Scientist: The target is UPF0122 protein HMPREF9429_01589, from Veillonellaceae.

Target sequence: MNDKDGDTVIEDVVRMGRLLDVYGPLLTDRQKRCMELYFYDDLSLAEIGEELSISRQGVHDLLQRASQALEHYEIKLGVSRKNERIQATVDEAQALLKQGRAEDAERILGTLDI

Starting binder: SPLEIMEIIKDFQPDLEILEELIEENAGNPDVVREIESAMNKVRDLALQGKVEEAWEIAREAIEKYA

Predicted starting complex, target first:
């Protein structure tokens, strides 16, 4: 089954949603609104077009510009990737603490570059 | 730092908003849309590099040309 309107505009929905969480404030209001309707509210391109008063092709182009901007920010800044590494380290430390391995947990937390 | 760069990029929000509006106003002219998109990309890239004055020049030129 194709995406919600037969076109695949964005291939990695989970990753893009995470980038939107991080870099959404850097998008134009129009781009941000369009991305939120698509990723958070799960609207089709046609439905977004009705909401924003633009054609379906206009929605497609707006999503592409927004996604390219989000990707570019991540390539240059890497904030989403760093947040994921920090969370993974915290999760590991918590698991070690549950095992009674406090010195090991302390050691891996010491590797964080924050 | 990434946070400092993100604050710099936010300073260009008003200009990027105008350029996005101009894209919508010129939707029937693909060459104009492409030129405006290129300008937006240049502004973003220069701001990411900390070249703030160059980014302002690109934004101002594009807005003046198409507004």
């Amino acid at each position: 089954m194709n995406d919600k309107d037969g076109d695949t505009v964005i291939e990695d929905v989970v990753r893009m949603g995470r980038l939107l969480d991080v870099y959404g404030p850097l998008l134009t209001d129009r781009q941000k609104r369009c991305m939120e309707l698509y990723f958070y509210d799960d609207l089709s391109l046609a439905e977004i077009g009705e909401e924003l008063s633009i054609s379906r092709q206009g929605v497609h182009d707006l999503l592409q510009r927004a996604s390219q901007a989000l990707e570019h920010y991540e390539i240059k800044l890497g904030v989403s990737r760093k947040n994921e590494r920090i969370q993974a380290t915290v999760d590991e430390a918590q698991a070690l603490l549950k095992q009674g391995r406090a010195e090991d947990a302390e050691r891996i937390l010491g590797t964080l570059d924050i | 730092s990434p946070l400092e760069i993100m604050e710099i990029i936010k300073d260009f929000q008003p200009d990027l908003e105008i350029l996005e509006e101009l894209i919508e106003e010129n939707a029937g002219n693909p060459d104009v849309v492409r030129e405006i998109e290129s300008a937006m990309n240049k502004v973003r890239d220069l701001a990411l590099q900390g070249k703030v004055e160059e980014a302002w020049e690109i934004a101002r030129e594009a807005i003046e040309k198409y507004a």

Colleague: All structures and effects here come from computation rather than from experiment.

Scientist: Is the substitution I5R, in the binder's first helix, likely to strengthen binding?

Colleague: No, it probably weakens it greatly. Binder I5 rests against target L77, and with arginine the binder has no reliably predicted placement. A long, charged side chain may be a poor partner for that leucine. The starting binder remains the reference, the best design so far, on which each step builds.

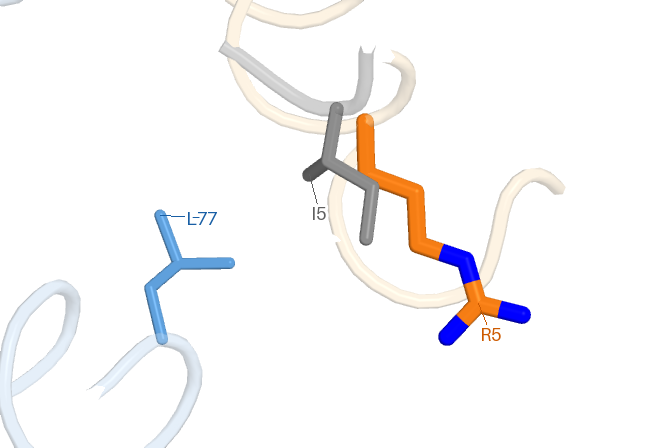
I5R laid onto the earlier design's pose beside target L77, with the old side chain gray, the new one orange and the target blue. Throughout, dashed lines are the polar contacts of just the one model drawn; the discussion ignores those that don't recur across predictions.

Scientist: Is the Q13Y variant worse at binding than the reference?

Colleague: Yes, it is predicted to be far worse. Binder Q13, in the first helix, hydrogen-bonds to the backbone of target P25 and L27. Tyrosine leaves the complex uncertain, plausibly because its bulky ring cannot reproduce the amide's bonding geometry.

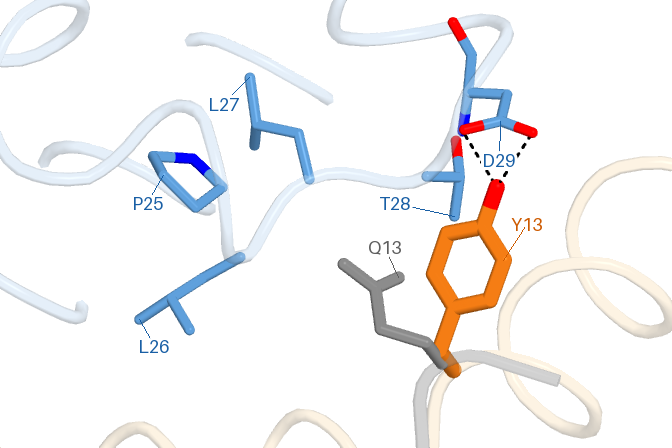
Q13Y beside target P25, L26, L27, T28 and D29.

Scientist: Up, down or flat: how does I9V+A67Q affect binding?

Colleague: Up, in the prediction, so this becomes the reference. In the first helix, binder V9 keeps the isoleucine's hydrophobic contacts with target L26 and Y73. Binder position 67, at the chain's end, makes no lasting contact as either residue. The contacts do not explain the gain, and neither substitution can be credited alone.

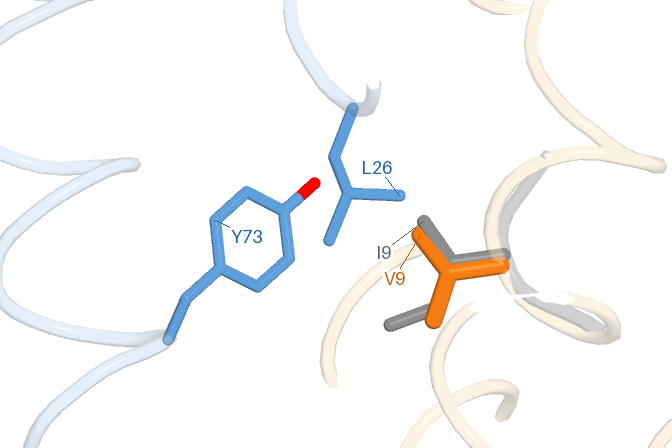
I9V with target L26 and Y73.

Scientist: Is D45A, in the second helix, likely to strengthen binding?

Colleague: No, it probably weakens it. In the reference, binder D45 hydrogen-bonds to target H72 and forms a salt bridge with target K76. Alanine can do neither and only grazes H72. Binder L48 gains contact with that histidine, but this apparently does not replace the polar interactions.

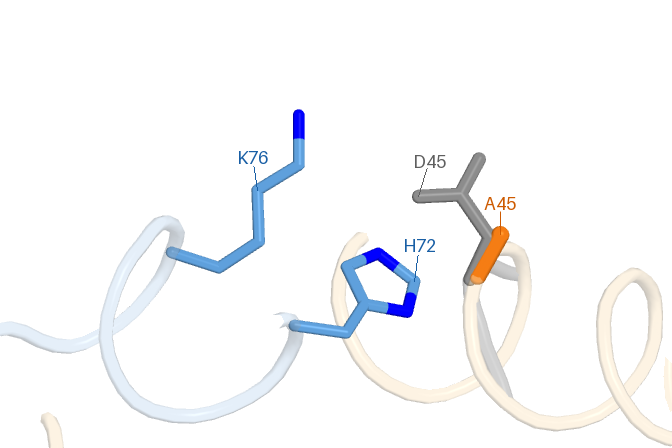
D45A with target H72 and K76.

Scientist: Does K10M+E20R bind worse than the reference?

Colleague: Yes, far worse by prediction, with no dependable binding arrangement. Both positions are in the first helix: binder K10 lies against target L26, while binder E20 hydrogen-bonds to target Q31 and pairs with the positive charge of target R65. Reversing the glutamate's charge could turn attraction into repulsion, though K10M may share the blame.

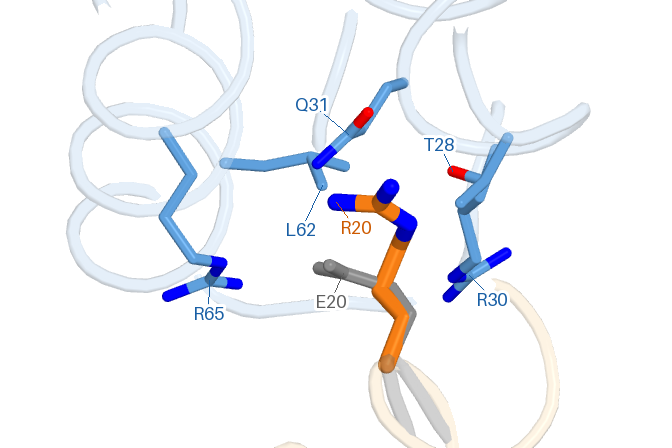
E20R laid onto the earlier design's pose, with target T28, R30, Q31, L62 and R65.

Scientist: Does E17V send binding up, down or leave it flat?

Colleague: Predicted binding goes sharply down. Binder E17, in the first helix, contacts target T28 and D29 and hydrogen-bonds to the D29 backbone, despite the neighbouring negative charges. With valine, no trustworthy complex emerges. It removes the repulsion but also the side chain's ability to hydrogen-bond, which may matter more.

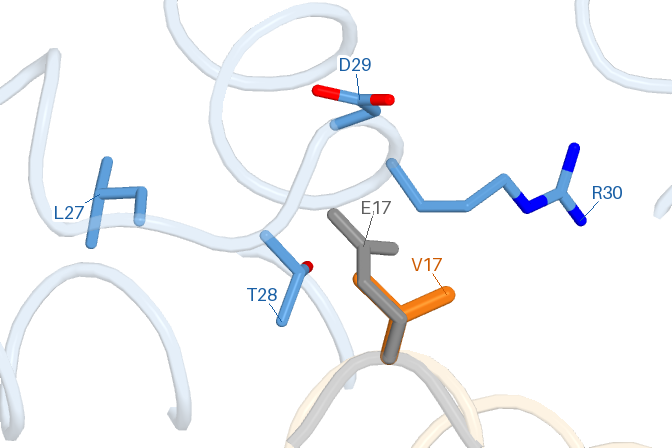
E17V beside target L27, T28, D29 and R30.

Scientist: Is E17D+E24K likely to strengthen binding?

Colleague: No, it probably weakens it. Binder D17 keeps the backbone bond and the like charge beside target D29, though its packing is now limited to target T28. Further along the first helix, binder K24 replaces a salt bridge to target R30 with contact between positive side chains. That is a plausible cost, even though binder E20 gains contact with target T28 and R30.

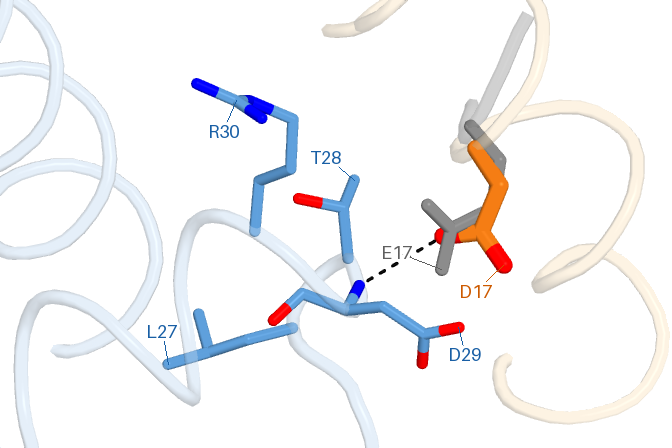
E17D, from E17D+E24K, with target L27, T28, D29 and R30.

Scientist: Is the L16V+E37Q variant worse than the reference?

Colleague: Yes, its computed binding is much worse. Binder E37, in the second helix, lies against target R65 and forms a salt bridge, whereas neutral glutamine hardly reaches it. Binder R44 also loses contact with target A69. In the first helix, V16 meets target T28 more fully than leucine does, and binder Q13 gains packing and a backbone bond with target L26. These gains seem insufficient, but the substitutions' effects cannot be separated.

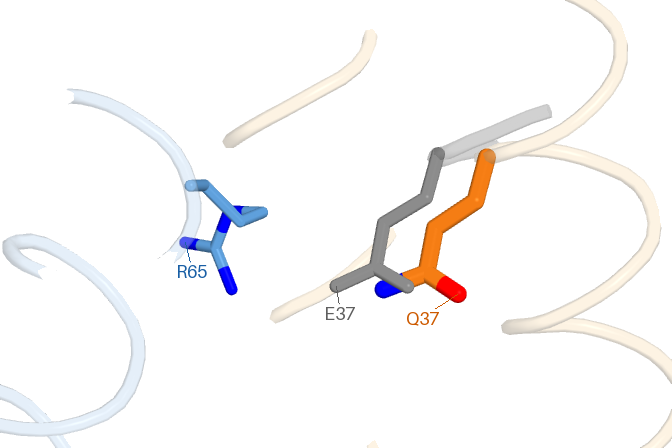
E37Q with target R65.

Scientist: Up, down or flat for L16T+E37D?

Colleague: Flat, as modelled, so the reference stays. Binder T16, like leucine, only brushes target T28. Binder D37 loses the salt bridge but still rests on target R65. Binder Q13 gains a bond to the target P25 backbone, and binder D45 and L48 settle against target H72. The bridge itself thus looks dispensable here, while keeping negative charge or contact near R65 may help.

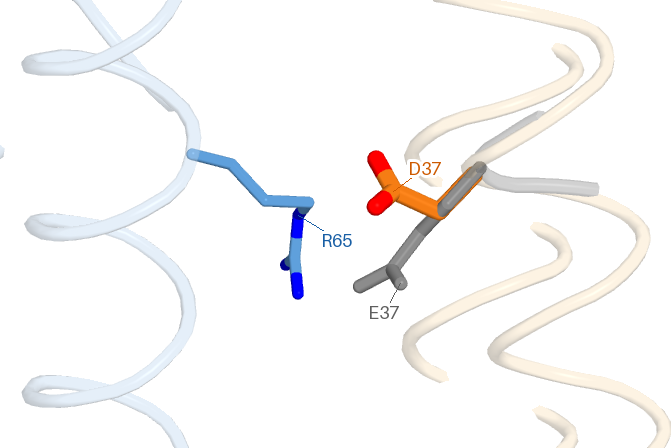
E37D with target R65.

Scientist: Is E17D alone likely to strengthen binding?

Colleague: No, it is probably neutral, and it is not kept. The shorter acid preserves the contacts with target T28 and D29, including the backbone bond and the unfavourable charge pairing, while binder E20 gains contact with T28. This suggests that the loss with E17D+E24K comes from E24K, alone or in combination.

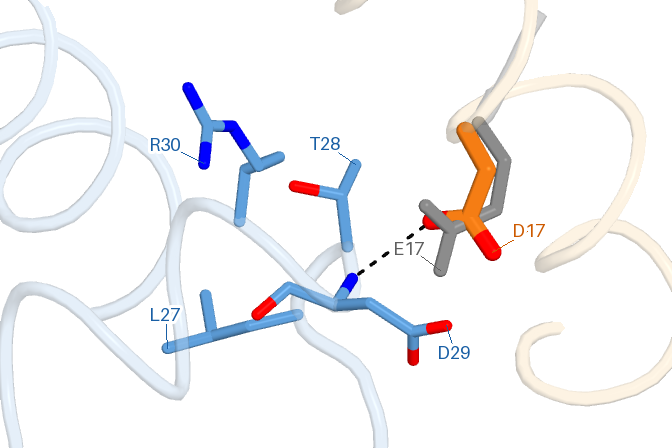
E17D beside target L27, T28, D29 and R30.

Scientist: Is Q13G worse at binding than the reference?

Colleague: Yes, it is expected to be far worse. Binder Q13 bonds to the backbone of target L27 in the reference, and with glycine the binder cannot be placed with confidence. Glycine may loosen the helix, but it shares with tyrosine the loss of the amide, which points to that backbone bond as important.

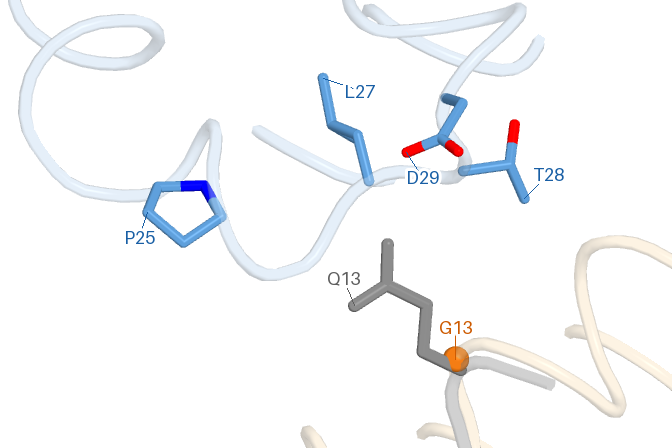
Q13G laid onto the earlier design's pose, with target P25, L27, T28 and D29.

Scientist: Up, down or flat: what does I5Q do?

Colleague: Predicted binding is flat, and the reference is unchanged. Binder Q5 still leans on target L77, although binder R44 loses contact with target A69. The position evidently accepts a neutral polar residue, so arginine's problem may be its charge or length.

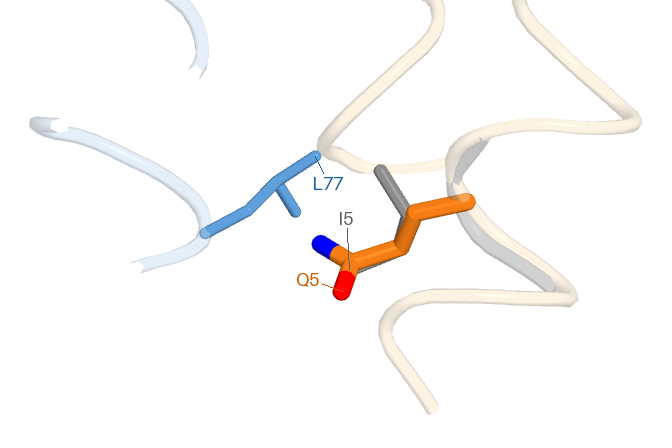
I5Q with target L77.

Scientist: Is a step to E17H+M40Y likely to strengthen binding?

Colleague: No, it probably weakens it greatly. Binder H17 only skims target T28 and D29, without the backbone bond. In the second helix, M40 has marginal contact with target Q31, and Y40 is similarly peripheral to target T28 and Q31. Binder E20 gains a bond and packing with T28, but binder E37 loses its packing on target R65, and binder R44 loses target A69 and its bond to target Y73. Either ring could be disturbing the wider fit.

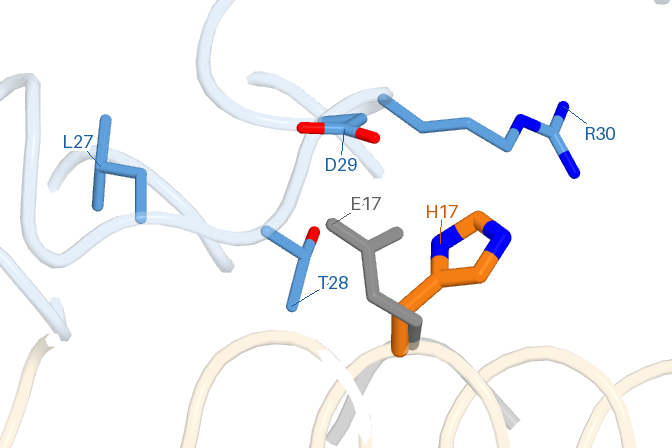
E17H beside target L27, T28, D29 and R30.

Scientist: Does L48H bind worse than the reference?

Colleague: Yes, the prediction is far worse. Binder L48, in the second helix, nestles against target Y73, K76 and L77, and the histidine variant has no convincing docked arrangement. A flat, polar ring probably fits this largely hydrophobic patch less well than leucine.

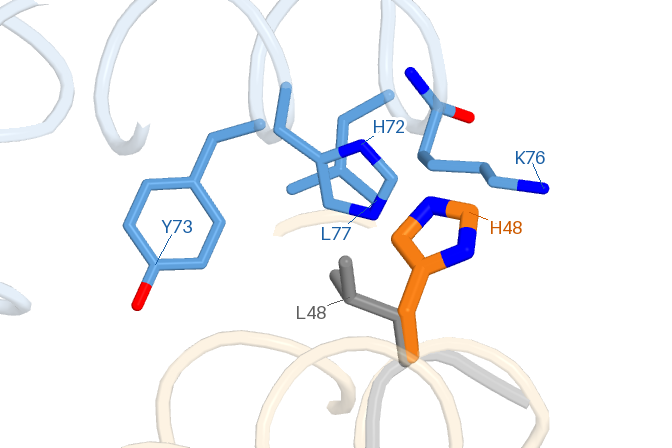
L48H laid onto the earlier design's pose, with target H72, Y73, K76 and L77.

Scientist: Is binding up, down or flat with I23Q+R44I?

Colleague: Flat, by computation, so neither is carried forward. In the first helix, Q23 gives up the isoleucine's contact with target R65. In the second, R44 touches target A69, H72 and Y73 and hydrogen-bonds to Y73, whereas I44 keeps only the Y73 packing. Binder K10 loses target L26, and binder E20 trades its bonds to target Q31 and R65 for a bond and packing with target T28. The contacts do not explain why so much loss is tolerated.

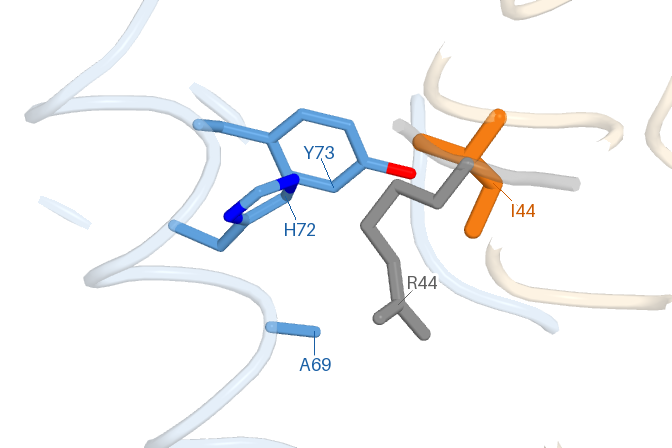
R44I with target A69, H72 and Y73.

Scientist: Is V9A+Q13T likely to strengthen binding?

Colleague: No, it probably weakens it. Binder A9 keeps target L26 but loses target Y73. Binder T13 lacks the backbone bond and makes only glancing contact with target P25, L26 and L27. Both side chains may be too short, though this step cannot apportion the loss.

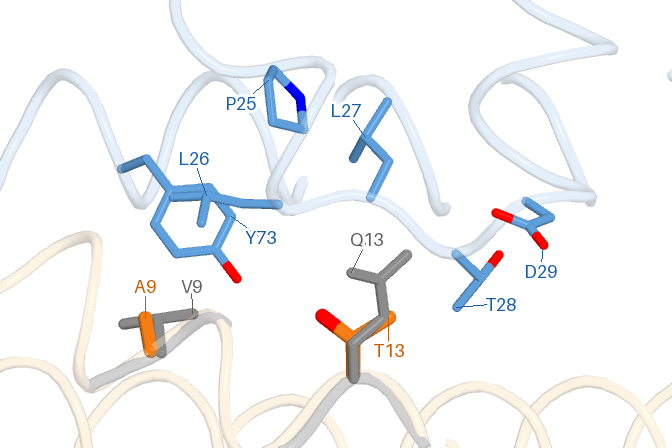
V9A+Q13T with target P25, L26, L27, T28, D29 and Y73.

Scientist: Is the E17N variant worse at binding than the reference?

Colleague: No, it is predicted to be better, and it becomes the reference. Binder N17 keeps the contacts with target T28 and D29 and the backbone bond, and it replaces the charge repulsion with a further hydrogen bond to D29. Binder Q13 gains a bond to the target P25 backbone, and binder E20 gains a bond and packing with T28. Since similarly sized aspartate makes little difference, the uncharged amide is the likely advantage.

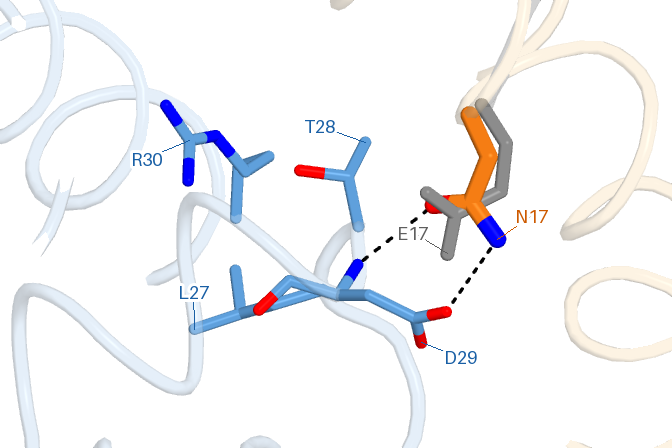
E17N beside target L27, T28, D29 and R30.

Scientist: Which design is best overall?

Colleague: The one carrying I9V+E17N+A67Q. Its predicted binding is far better than the starting binder's, and its interface is modelled with confidence.

Final binder: SPLEIMEIVKDFQPDLNILEELIEENAGNPDVVREIESAMNKVRDLALQGKVEEAWEIAREAIEKYQ

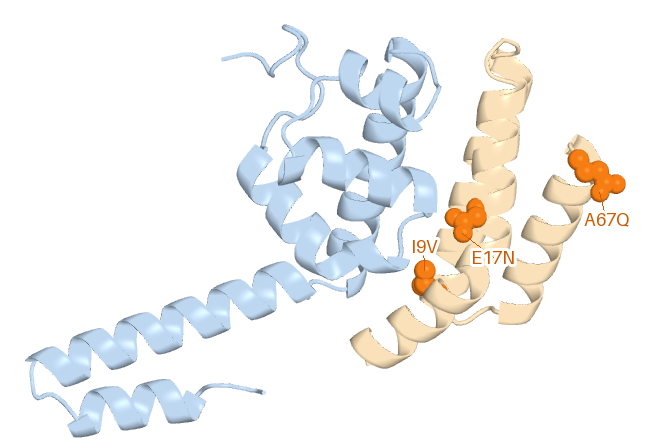
The whole final complex, with the target pale blue, the binder pale orange and the side chains of I9V+E17N+A67Q as orange spheres.

Scientist: What does this target want from a binder?

Colleague: The predictions favor side chains that hydrogen-bond to the target backbone between P25 and D29: glutamine at binder position 13 and asparagine at 17, where acids also make the bond but sit beside a like charge. Across target L26, Y73 and L77, they favor hydrophobic contact, with valine at binder position 9 and leucine at 48. Binder M6 also covers target Y23, L26 and L77, although no step tests it. Binder position 5 accepts isoleucine or glutamine, and 23 and 44 tolerate the paired change tried.

Near target R30, R65, H72 and K76, the predictions favor keeping acids at binder positions 20, 24, 37 and 45, though only D45 is tested alone. They disfavor positive charges facing the target's arginines, arginine at binder position 5, histidine at 48, and substitutions at 13 or 17 that give up the hydrogen bonds to the target's backbone.